User: How does this 63-residue minibinder sit on its target, the bacterial copper-sensing transcriptional repressor CsoR?

Target: MGDEINENCSTCETETSGTRTAHHDEKIIKELINRLNRIEGQVRGVKGMIERHVYCDDVLNQITSAQSALDGVSKLLLEKHFKSCVKDRLSQGDDEVIDELLKTIFRMKR

Starting design: GPSSWTPEERRDALIELRDRLRRRAGGDPALLEAVDDFIEVVERVSDELPPEDIERLIARAAA

The two are predicted to dock like this:
């Protein structure tokens, strides 16, 4: 069964992609993109290490570093989601967002 | 409930939330780590949430 991760993020964030004022989240979005750009470099580095037949332990250490970096991106994205979409829906009495959030958290590690 | 919490009340609420979610994790190390990461996030945003929203989180964590 494949659940799509973007269900919780897409509705609240797509309104800022047009040309409307998006000043509240711009710094966090830039930080997320900067981190992802660095992770792309790390993944390309792992690919290069495999192509050069680098010792397995060294490749695995680099993979672990990339995984830790992705965990940081996940935490920052959850924080952004919480401050925007989750907070707004909670203020409107929509408790379903809590169940969606908890499902996402437990799915992310499995 | 109260419209604001003391720092001690907020800390106690976050501990309760963590404990409930860790029980749902069932001893799975990866899920326990996910819970701890989530609590770290909630802690950073907790001063922007009214106490009743955190209480609703706690109530749903037991479900």
């Amino acid at each position: 069964m494949g659940d799509e991760i973007n269900e919780n993020c897409s509705t609240c964030e797509t309104e800022t992609s047009g040309t409307r004022t998006a000043h509240h989240d711009e710094k966090i979005i830039k930080e997320l993109i900067n981190r992802l750009n660095r992770i792309e470099g790390q993944v390309r580095g792992v690919k290069g290490m495999i192509e050069r037949h680098v010792y397995c332990d060294d490749v695995l250490n680099q993979i672990t570093s990339a995984q830790s970096a992705l965990d940081g991106v996940s935490k920052l994205l959850l924080e952004k989601h919480f401050k925007s979409c989750v907070k707004d829906r909670l203020s409107q009495g929509d408790d379903e967002v809590i169940d969606e959030l908890l499902k996402t958290i437990f799915r992310m590690k499995r | 409930g109260p419209s604001s919490w003391t720092p001690e009340e907020r800390r106690d609420a976050l501990i309760e939330l963590r404990d409930r979610l860790r029980r749902r994790a069932g001893g799975d190390p990866a899920l326990l780590e996910a819970v701890d990461d989530f609590i770290e996030v909630v802690e950073r945003v907790s001063d922007e949430l009214p106490p009743e929203d955190i209480e609703r989180l706690i109530a749903r964590a037991a479900a």

Reply: All structures and binding effects here are computed, not measured. Residues numbered above 63 are the target's; the others I name are the binder's.

Binder helix 2 lays F38, V41, V42 and V45 along a hydrophobic surface formed by target L78, F82, L101 and I105. L21, R24, L31 and V35 gather around target F106, while helix 3 covers L90 and I98. Salt bridges link helix 2 to K75, E79, K83, K87 and K109, and helix 3 to D95 and D99. Each mutant is built on the incumbent, the best design so far, and compared with it.

User: What does A34N do?

Reply: It is expected to enhance affinity and becomes the incumbent. In helix 2, alanine rests against target K109, whereas asparagine contacts I105 and hydrogen-bonds to its backbone. That bond probably outweighs the loss of binder D37's salt bridge to K109.

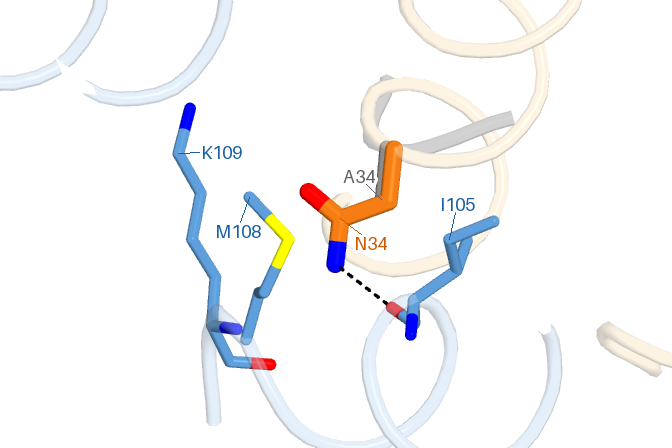
A34N beside target I105, M108 and K109, with the old side chain gray, the new one orange and target residues blue. Dashes in these pictures mark polar contacts in a single prediction; the text follows the consensus of the predictions, so the two can differ.

User: And R11A+V41I+V45H?

Reply: This mutant is predicted to be beneficial and is carried forward. I41 keeps valine's contacts with target L78 and E79, and its extra carbon reaches F82. H45 gives up F82 but stays against K83 and hydrogen-bonds to E79. Position 11 in helix 1 has no lasting target contact either way, so the helix 2 substitutions are the likelier contributors, though neither is isolated.

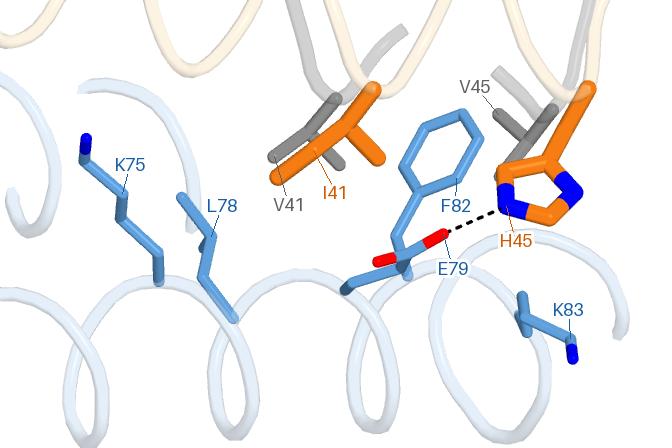
V41I and V45H with target L78, E79, F82 and K83.

User: What about N34A+I41V+E48D?

Reply: It is expected to reduce affinity sharply, and the binder cannot be placed reliably. The reversions remove the groups that bond to the backbone of target I105 and M108 and reach F82. Aspartate may also be too short to preserve E48's salt bridge with K87.

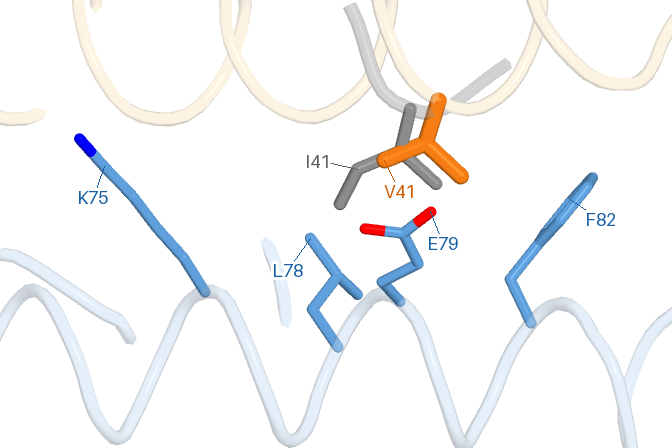
I41V with target K75, L78, E79 and F82.

User: How does L21K+L31F+E48Q fare?

Reply: The prediction is strongly deleterious, with no dependable bound arrangement. Lysine puts a charge where L21 of helix 1 meets target L102 and F106, phenylalanine may crowd L31's place against F106, and glutamine lacks the charge that pairs with K87. Any of these could contribute.

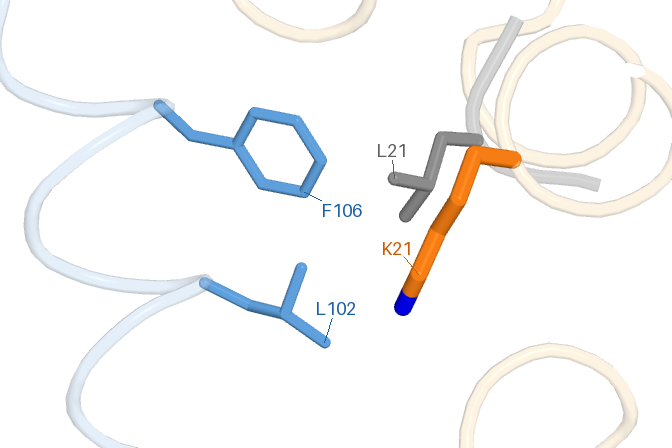
L21K beside target L102 and F106.

User: What happens with I41P?

Reply: Affinity is expected to fall steeply. Proline retains the contact with target E79 but loses L78 and F82, and binder L21 leaves L102. Lacking a backbone amide hydrogen, proline probably also distorts helix 2.

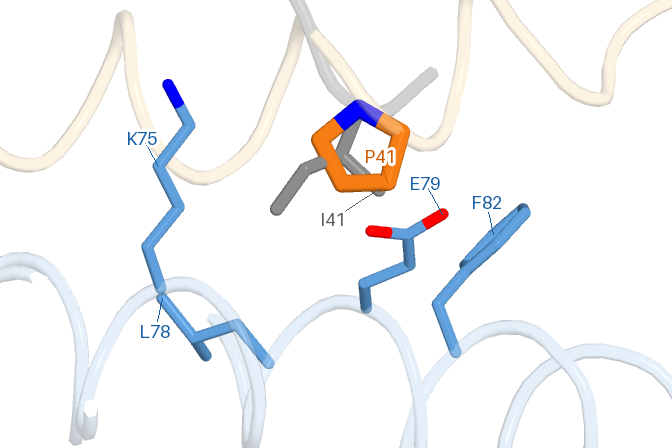
I41P facing target L78, E79 and F82.

User: And A61I?

Reply: It is predicted to be neutral, so the incumbent stays. Alanine in helix 3 only grazes target L102. Isoleucine settles against it, but binder L21 loses its own contact there, so one interaction may simply replace another.

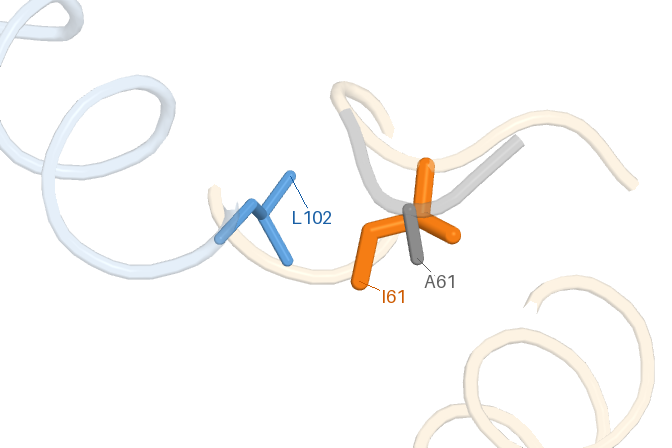
A61I next to target L102.

User: What does V35P do?

Reply: This substitution is predicted to be highly deleterious. Proline keeps valine's contact with target F106 and adds I105, while binder L57 gains L90. However, L21 separates from L102 and L31 from F106. A disturbed helix 2 could explain why the surrounding hydrophobic cluster loosens.

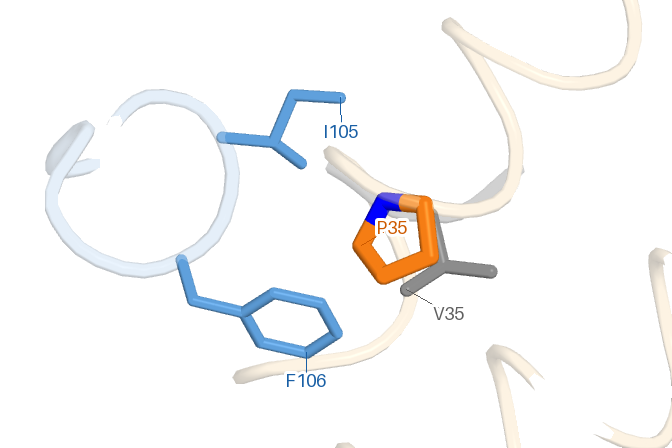
V35P with target I105 and F106.

User: How about R24L+F38V+D53V?

Reply: A large reduction in affinity is expected. Positions 24 and 53 still touch target F106 and L90, respectively. But where F38 spans F82, L101 and I105, valine reaches only I105, and binder L21 loses L102. An underfilled interface core is a plausible cause, although the other substitutions may share the blame.

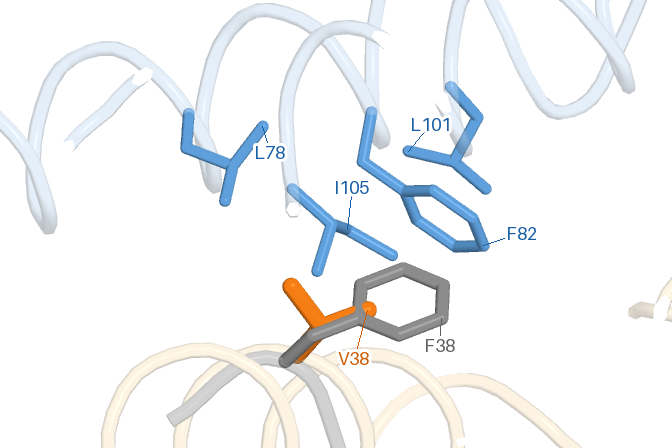
F38V among target L78, F82, L101 and I105.

User: And N34I+E48S+R56Q?

Reply: The combination is predicted to be deleterious. I34 lies against target I105, M108 and K109, but its side chain cannot make asparagine's hydrogen bonds. S48 replaces the K87 salt bridge with a hydrogen bond. In helix 3, Q56 merely brushes D95 and I98, giving up arginine's bond to the L90 backbone and salt bridge to D95. New contacts from A30 to K109 and H45 to F82 apparently do not compensate.

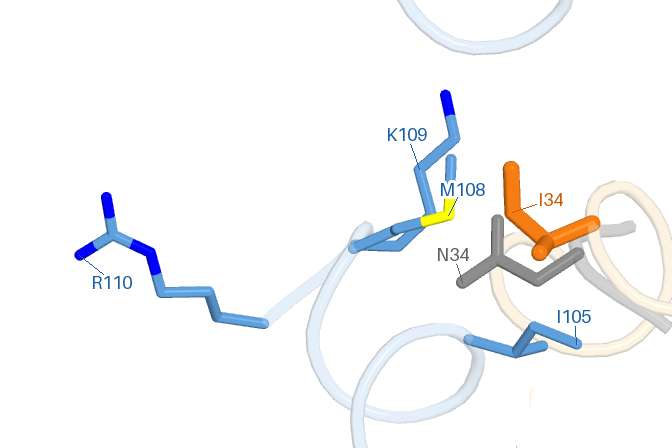
N34I with target I105, M108, K109 and R110.

User: What about A62G?

Reply: Affinity is expected to be essentially unchanged, and alanine stays. Neither residue steadily engages the target from this end of helix 3.

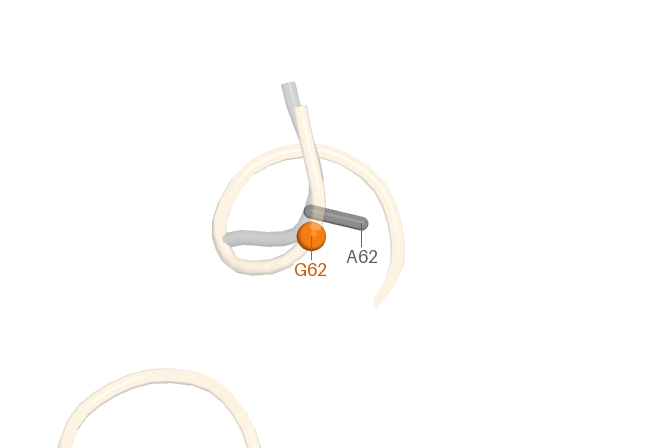
A62G, with no target residue near enough to draw.

User: How does I41L+H45Y+R60L compare?

Reply: It is expected to reduce affinity. L41 loses target F82, while Y45 picks it up and keeps the hydrogen bond to E79. L60 lies against D95 and I98 but cannot form arginine's salt bridge with D99. Elsewhere, L57 gains L90, while L21 loses L102 and L49 loses F82. The missing charge pair and rearranged packing may both matter.

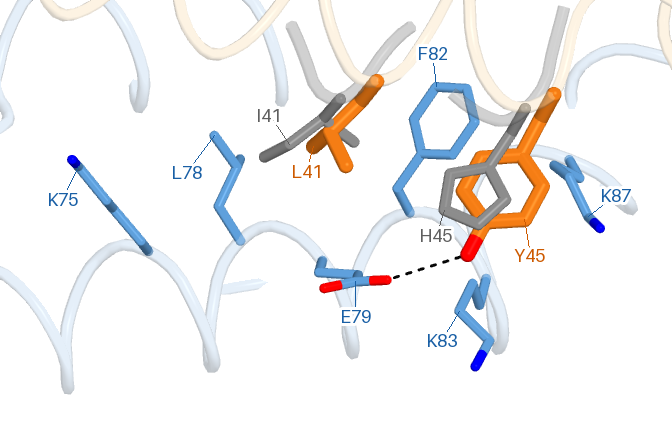
H45Y and I41L with target L78, E79, F82 and K83.

User: And R24L+V35S+D53N?

Reply: This mutant is predicted to be severely deleterious, and the contacts explain little. Positions 24 and 35 still meet target F106, and 53 still meets L90. Binder L21 loses L102, but that also happens with the neutral A61I. Polar serine may suit the F106 cluster poorly, and R24L, shared with another poor mutant, is also suspect.

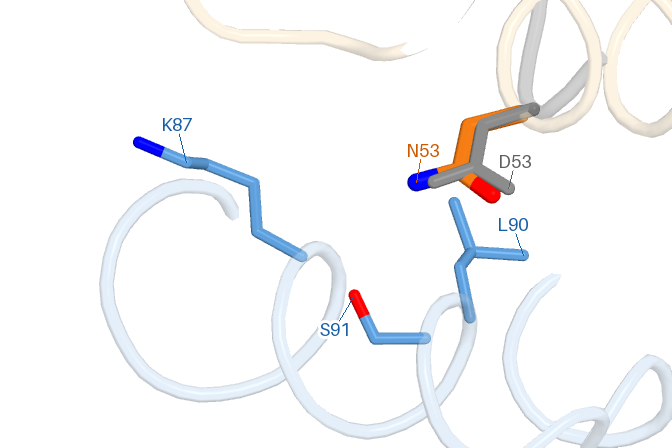
D53N near target K87, L90 and S91.

User: What does E33A+F38L+L57F do?

Reply: It is expected to enhance affinity and takes over as the incumbent. L38 keeps target L101 and I105 but releases F82. Where L57 meets only I98, F57 also reaches F82, L90 and L101, so a ring from helix 3 may make up for the one removed from helix 2. H45 gains F82, R60 lies closer against D99, and A33 largely withdraws from R110. No single substitution can be credited.

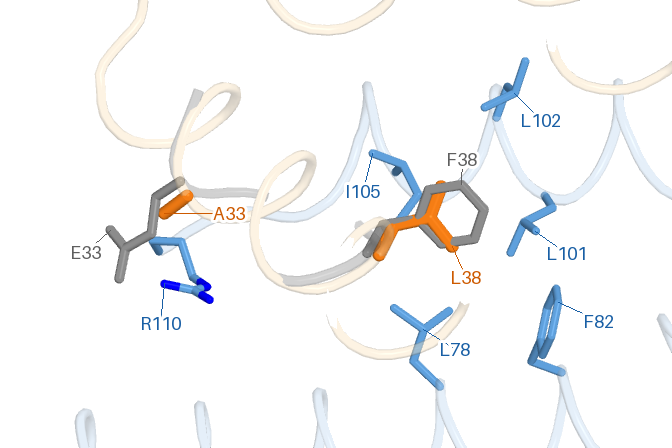
F38L and E33A with target F82, L101, I105 and R110.

User: How about A33I+D37E+R60I?

Reply: Reduced affinity is expected. I33 gains contact with target R110, but E37 keeps only the R110 salt bridge, losing the one to K75. I60 touches D95 and I98 and forfeits the bridge to D99. H45 and F57 also leave F82, and L21 leaves F106. The lost charge pairs plausibly contribute, echoing the mutant containing R60L.

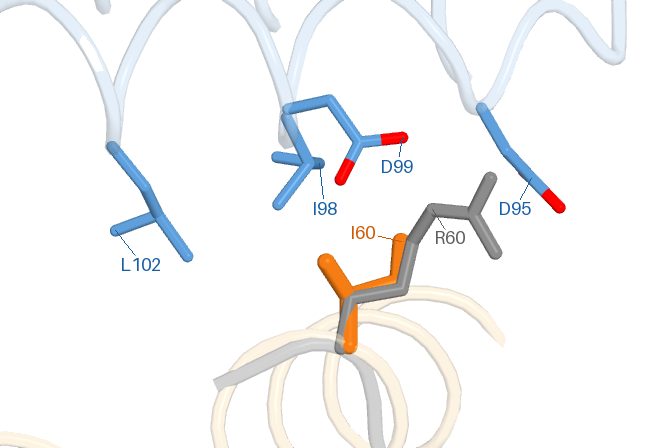
R60I with target D95, I98, D99 and L102.

User: And E8A+A30G+D53E?

Reply: These substitutions are predicted to be beneficial together and are kept, though the contacts do not show why. Position 8 in helix 1 has no persistent target partner, G30 in helix 2 nearly loses alanine's contact with R110, and E53 rests on L90 as aspartate does. Binder F57 even loses F82.

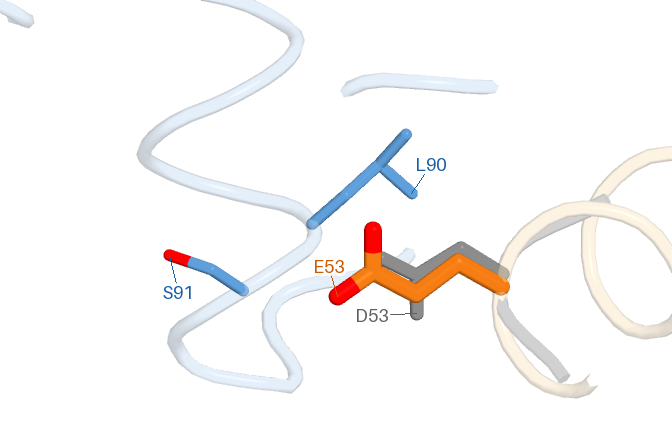
D53E beside target L90 and S91.

User: What about N34R+I41N+R56Y?

Reply: It is expected to reduce affinity greatly, and no trustworthy binding mode emerges. In the incumbent, N34 hydrogen-bonds to target R110 and the backbone of I105 and M108, a niche that arginine may overfill. N41 puts a polar group against L78 and F82, and tyrosine cannot reproduce R56's salt bridge with D95. Their separate effects are unknown.

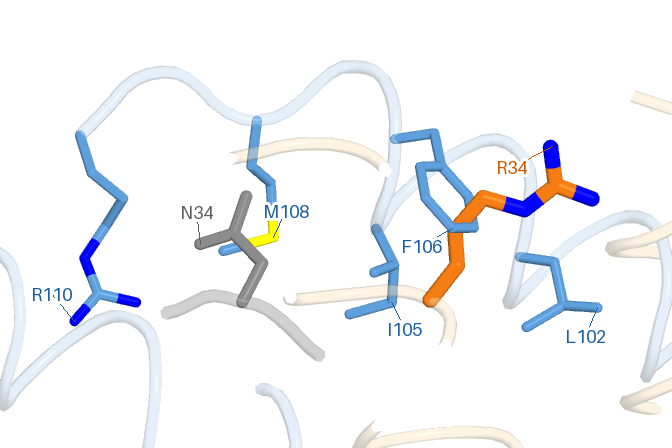
N34R, overlaid on the earlier design's pose, with target I105, F106, M108 and R110.

User: Which design is best overall?

Reply: The incumbent carrying E8A+R11A+A30G+E33A+A34N+F38L+V41I+V45H+D53E+L57F. It is predicted to bind far better than the start, with a confidently modelled interface.

Final design: GPSSWTPAERADALIELRDRLRRRAGGDPGLLANVDDLIEIVERHSDELPPEEIERFIARAAA

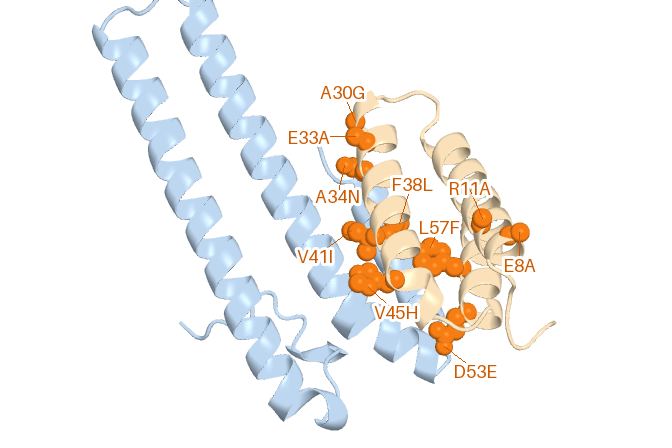
The whole final complex, with the target pale blue, the binder pale orange and side chains that differ from the start as orange spheres.

User: What does this target want from a binder?

Reply: The predictions favor a well-filled hydrophobic center: I41 against target L78 and F82, V42 and L49 against F82, and L38 with F57 across I98, L101 and I105. Nonpolar L21, L31 and V35, alongside R24, cover target L102 and F106.

Around that center, they favor matched polar groups. Asparagine at 34, bonding to the target backbone, is the only gain shown by a lone substitution. Acidic D37, E40 and E48 face target K75, R110 and K87, R44 and H45 engage E79, and arginines at 56 and 60 pair with D95 and D99.

They most clearly disfavor proline at 35 or 41 in helix 2. Less certainly, because the substitutions come in groups, they argue against shrinking 38 to valine, placing polar or charged residues at 21, 35 or 41, and giving up the salt bridges at the rim.